Designing a minibinder against RuvA

The binder covers a surface of mixed chemistry on RuvA, a subunit of the Holliday junction branch migration complex, here from Erysipelothrix. Strands, loops and helices from the first half of the target chain form one part of this surface. Helices near its C terminus form the other, where nonpolar side chains lie among charged ones.

The target sequence, which may be one domain of the protein: MIAFISGVAVDRGIDYVVVDNHGIGYQVFCGNPEMVTLNESIIFHTYQHVREDAIILFGFVEKRELDIFRQLITVKGVGPKTGITILSRFSGDDIVRAIDQEDMAFLKKLPGVGPKMASQMMLDLKGKFIASDTPSTTKKALPLVDEALDALGDLGFKKVELNNIKHELSLLNLDSVDDMIKEGLKLLHSRKRGL

The starting design, a three-helix minibinder of 83 residues: SDEELDRLFRRLLPSLWRILRTRRGPRNARKRALVKQFLLDYYYYLIDIEEAEARGEDPAAIEAMRRAARARLARLLEEIRRQ

All structures and changes in binding described here come from computation, and none from experiment. Each new design is made from, and compared with, the best so far, called the working design.

1. Binder Arg11, in helix 1, is changed to Leu. The arginine forms a salt bridge with target Glu34 and lies against Ser88 and Arg89. Predicted binding is essentially unchanged, and Arg11 stays. Leucine finds no lasting contact, which suggests that the arginine's interactions add little at this stage.

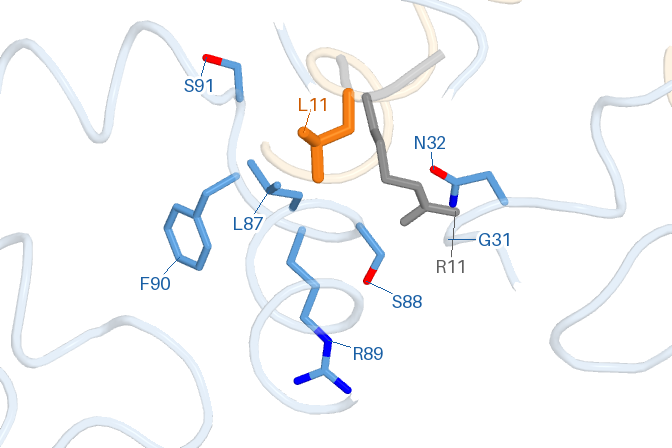
Arg11 to Leu, with the old side chain gray, the new one orange, and target residues, including Asn32, Ser88 and Arg89, blue. Dashes in these pictures mark polar contacts in a single prediction; only those that persist from model to model count as bonds in the text.

2. In helix 2, binder Tyr43 goes to Asn. The tyrosine hydrogen-bonds to target Asp178 and rests on Ile181 and Leu185. The substitution is predicted to weaken binding and is dropped. Asparagine reaches only Leu185, and is probably too short and polar to cover this patch.

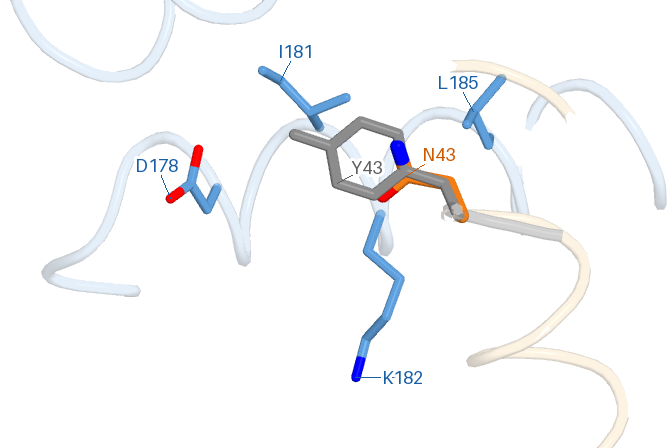
Tyr43 to Asn, beside target Asp178, Ile181, Lys182 and Leu185.

3. Binder Tyr43 to Met replaces the same ring, with its contacts to target Asp178, Ile181 and Leu185. This design underperforms badly in silico and is set aside. Methionine touches only Leu185, and binder Leu20 and Arg21 lose their contacts with target Asp154. A flexible nonpolar chain apparently cannot stand in for the ring.

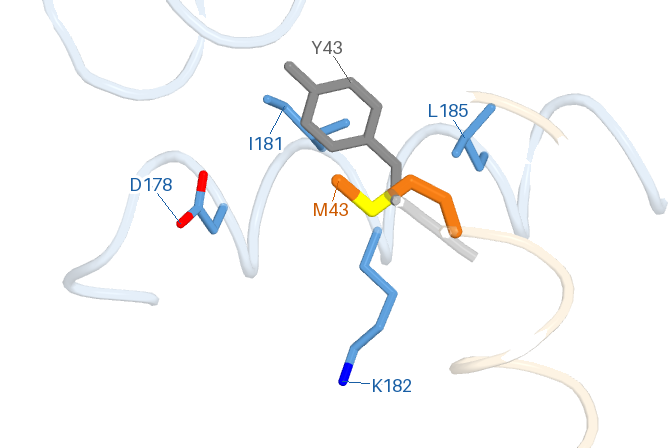
Tyr43 to Met, with target Asp178, Ile181, Lys182 and Leu185.

4. The substitution is binder Lys36 to Gln, in helix 2, where the lysine leans on target Leu155. It is expected neither to help nor to hurt, so Lys36 remains. Glutamine preserves the packing and hydrogen-bonds to the backbone of target Asp154 and Leu155. These bonds may merely replace ones to water.

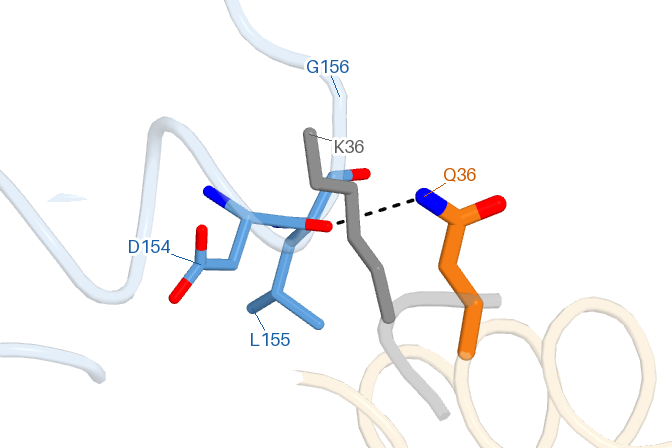
Lys36 to Gln, near target Asp154, Leu155 and Gly156.

5. Binder Arg11 to Ser exchanges the side chain that pairs with target Glu34 and meets Ser88 and Arg89. The design performs about as well as the working design in silico and is not adopted. Serine only grazes Ser88 and Arg89, again suggesting that the arginine is dispensable in the starting design.

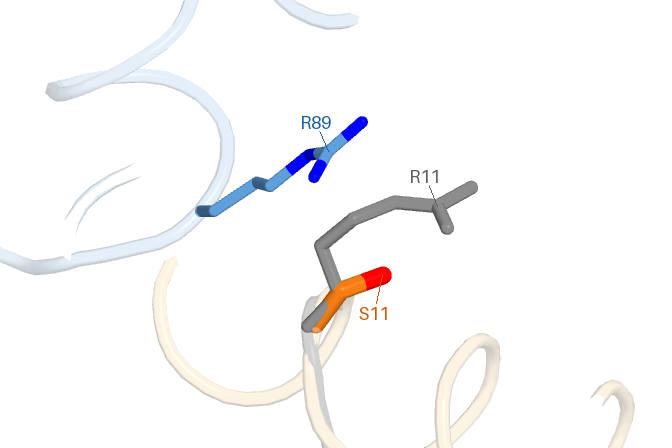
Arg11 to Ser near target Arg89, with the old binder overlaid on the new pose.

6. Binder Arg18, which lies against target Glu62 from helix 1, is changed to Phe. No real difference in binding is predicted, and Arg18 is retained. The ring hardly reaches Glu62, an acidic residue that probably offers it little useful surface.

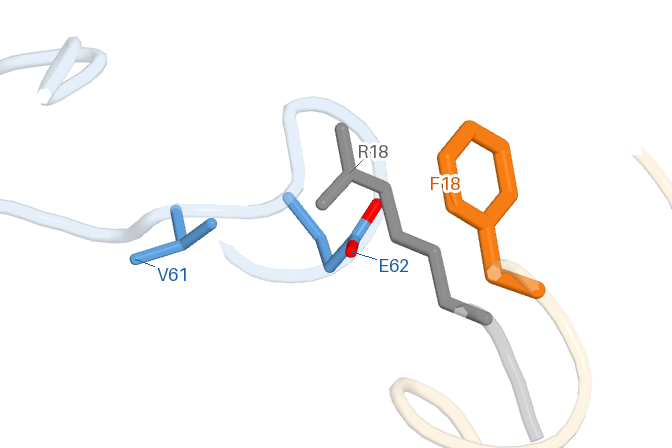
Arg18 to Phe, next to target Val61 and Glu62.

7. Binder Tyr43 to Phe removes the hydroxyl from the residue that bonds to target Asp178 and covers Ile181 and Leu185. The substitution is predicted to strengthen binding, and this becomes the working design. Phenylalanine packs against all three and target Lys182. Elsewhere, binder Arg10 and Arg11 gain salt bridges to target Asp94 and Glu65, respectively. Taken with the Asn and Met results, this suggests that the position needs an aromatic ring, and that the hydroxyl costs more than its hydrogen bond returns.

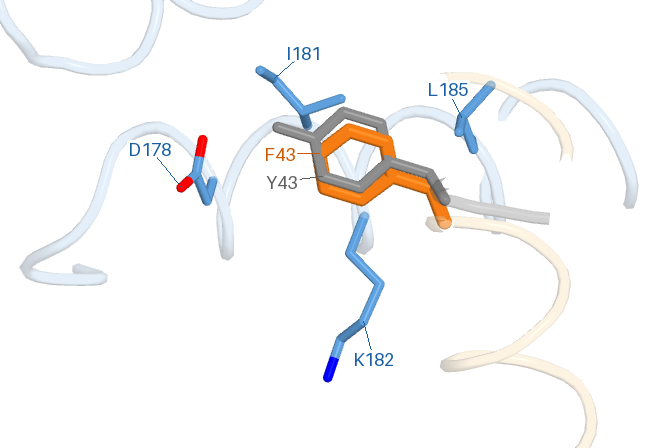
Tyr43 to Phe, among target Asp178, Ile181, Lys182 and Leu185.

8. This design combines binder Arg18 to Asn with Leu39 to Tyr. Arg18 now touches target Val61 and forms a salt bridge with Glu62, while binder Leu39, in helix 2, meets target Leu155. The pair is expected to hurt greatly and is discarded. The binder can no longer be placed reliably on the target, so contacts cannot explain the result, and neither substitution can be singled out.

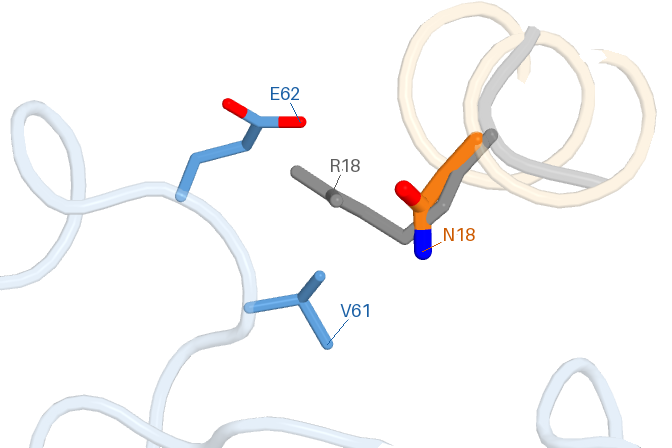
Arg18 to Asn near target Val61 and Glu62, with the variant overlaid on the earlier design's pose.

9. Binder Pro14 to Leu and Thr22 to Leu, in helix 1, accompany Arg81 to Lys in helix 3. The proline brushes target Glu62, the threonine brushes Glu40, and the arginine forms a salt bridge with Glu34. Predicted binding weakens sharply, and none is kept. Leu14 meets target Ser91 and Leu22 skims target Val61, while Lys81 has no stable partner. The lost salt bridge may contribute, as may the loss of another between binder Arg10 and target Asp94.

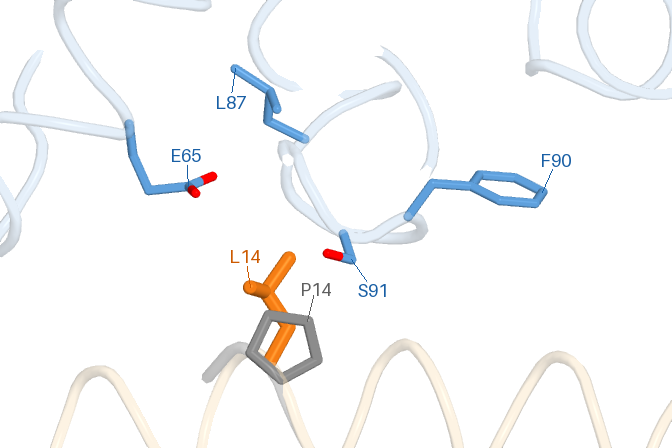
Pro14 to Leu near target Glu65, Leu87, Phe90 and Ser91, with the old binder overlaid on the new pose.

10. The binder substitutions are Leu16 to Phe in helix 1, and Leu40 to Ile and Glu50 to Gln in helix 2. The leucines contact target Met35 and Leu155, respectively, and the glutamate pairs with target Lys182 and Lys186. In silico the design underperforms by a wide margin, so the working design stands. The binder shifts: Phe16 loses Met35, Ile40 still meets Leu155, and Gln50 trades the salt bridges for a hydrogen bond to Lys182. Lost charge pairing or altered side-chain shapes could be responsible.

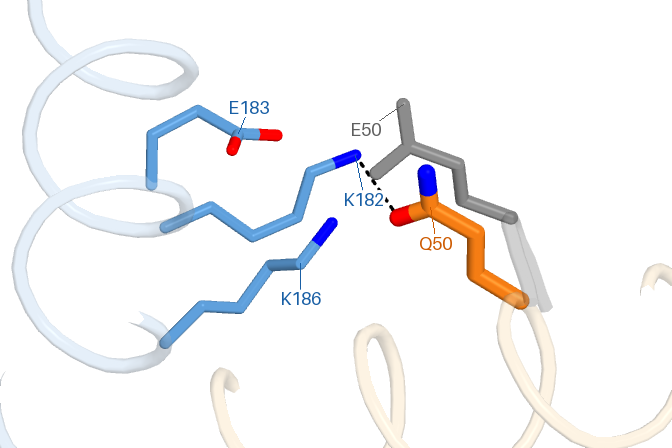
Glu50 to Gln, facing target Lys182, Glu183 and Lys186.

11. Binder helix 1 receives Arg7 to Ala, Trp17 to Phe and Arg18 to Gln. Arg7 touches target Phe90 near the like-charged Lys109, Trp17 covers target Ala151, Leu155 and Ile181, and Arg18 engages target Val61 and Glu62. Together the changes are predicted to be neutral, and they are not carried forward. The new residues keep the same packing partners, so smaller side chains may suffice. Relief of the repulsion from Lys109 might also offset the lost Glu62 salt bridge.

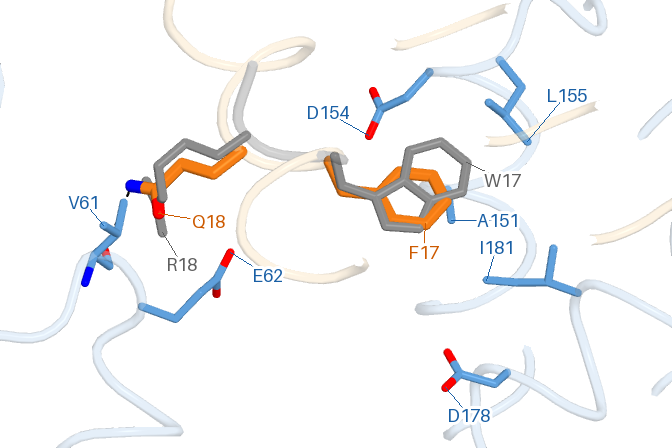
Trp17 to Phe and Arg18 to Gln, with target residues including Val61, Glu62, Ala151, Leu155 and Ile181.

12. Binder Arg23 to Asn, in the loop after helix 1, comes with Lys31 to Arg in helix 2. Arg23 has no regular partner, and Lys31 hydrogen-bonds to target Thr37 near the like-charged target Arg12. This design outperforms the working design in silico and replaces it. Both new residues pack against and hydrogen-bond to Thr37. Asn23 also touches target Glu40, and Arg31 bonds to the backbone of target Glu34. This polar network may explain the gain, though neither substitution is tested alone.

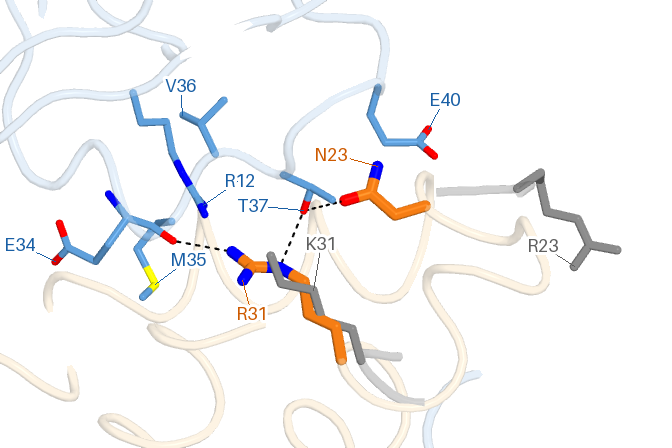
Lys31 to Arg and Arg23 to Asn, around target Arg12, Glu34, Thr37 and Glu40.

13. In helix 1, binder Leu12 goes to Gln, Ser15 to Tyr and Ile19 to Phe. All three original residues contact target Met35, and the leucine also touches target Asn32. The combination is expected to help, and it becomes the working design. Gln12 stays on Met35, and Phe19 meets target Thr37, which binder Asn23 now leaves. Tyr15 spreads over target Asn32, Met35, Val36 and Val61 and hydrogen-bonds to the Asn32 backbone. The larger rings plausibly fill this surface better, but the credit belongs to the set.

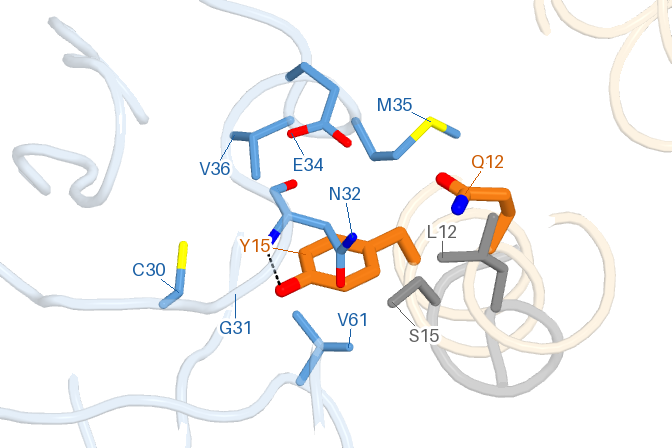
Ser15 to Tyr and Leu12 to Gln, with target residues including Asn32, Met35, Val36 and Val61.

14. Binder Arg21 to Lys, in helix 1, is paired with Leu46 to Asn in helix 2. The arginine now forms a salt bridge with target Glu62, and the leucine just reaches target Lys182. Weaker binding is predicted, and both are dropped. Lys21 pairs with target Asp150 and Asp154 instead, while Asn46 remains marginal. The switch of partners may be unfavorable, or asparagine, a poor helix former, may unsettle helix 2.

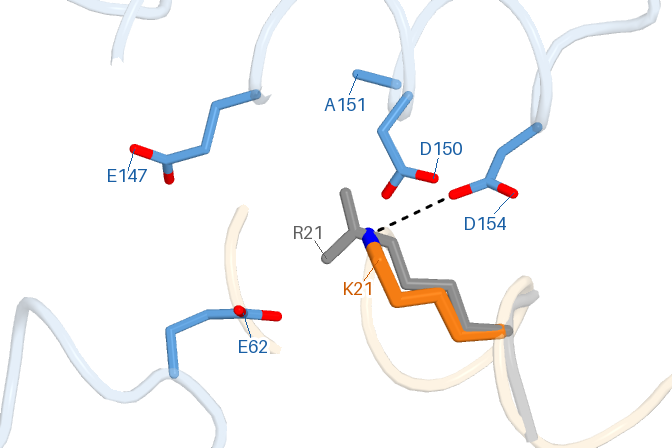
Arg21 to Lys, with target residues including Glu62, Asp150 and Asp154.

15. This design carries binder Arg18 to Lys, Arg24 to Ser and Leu39 to Ile. Arg18 lies on target Ile43 and Val61 and bonds to the latter's backbone. Arg24, in the loop, pairs with target Asp154, and Leu39 touches target Leu155. The set is predicted to weaken binding greatly and is not kept. Lys18 holds Val61 but loses Ile43, Ser24 has no persistent contact, and Ile39 stays on Leu155. The missing salt bridge is one plausible cause, although positions 18 and 39 also change together in design 8.

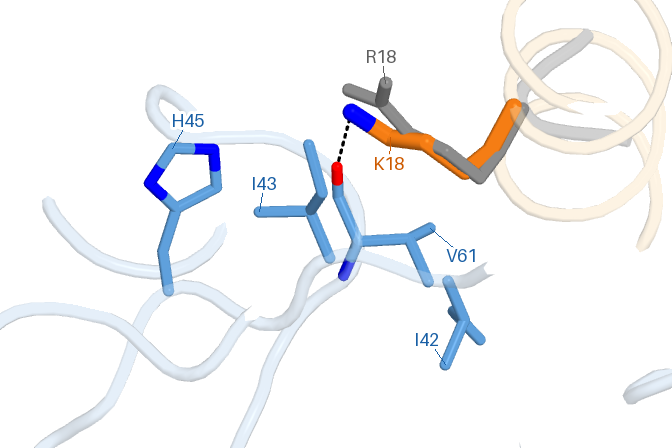
Arg18 to Lys, beside target Ile42, Ile43, His45 and Val61.

16. Binder Leu8, a helix 1 residue with no lasting target contact, is changed to Glu. The design underperforms in silico, and Leu8 stays. Glutamate makes no lasting contact either, so direct interactions do not explain the result. The effect may pass through its neighbors, since binder Arg7, Arg10 and Arg11 all change their contacts.

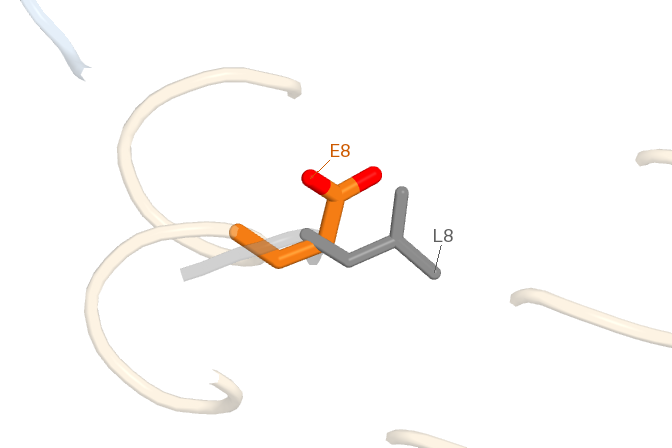
Leu8 to Glu, with no target residue near enough to be drawn.

Design 13 is the best overall, and it far outperforms the starting design in silico, with a confidently predicted interface. It carries Leu12 to Gln, Ser15 to Tyr, Ile19 to Phe, Arg23 to Asn, Lys31 to Arg and Tyr43 to Phe.

Its sequence: SDEELDRLFRRQLPYLWRFLRTNRGPRNARRRALVKQFLLDYFYYLIDIEEAEARGEDPAAIEAMRRAARARLARLLEEIRRQ

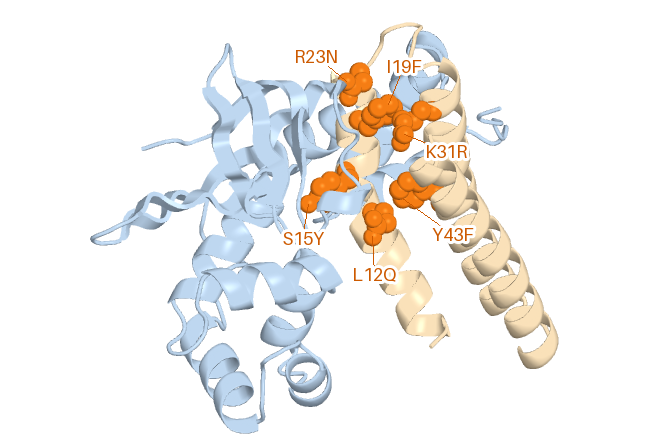
The whole final complex, with the target pale blue, the binder pale orange, and side chains that differ from the start as orange spheres.

Against this target, the predictions favor nonpolar packing on two patches. On the C-terminal helices, the clearest preference is for Phe at binder position 43, against target Ile181 and Leu185. An aromatic residue at binder position 17 and leucines at 39 and 40 cover nearby target Leu155. Around target Met35 and Thr37, the predictions favor binder Tyr15 and Phe19 together with Gln12, alongside Leu16 and the polar pair Asn23 and Arg31.

The favored design also matches charges, with binder Arg10 facing target Asp94, binder Arg24 facing target Asp154, and binder Glu50 facing target Lys182 and Lys186, although the value of each pairing is not isolated. Binder positions 11 and 36 appear tolerant, at least in the starting design. The predictions argue against a small polar or flexible side chain at binder position 43, a glutamate at position 8, and combined changes that strip the charge from position 24 or 50.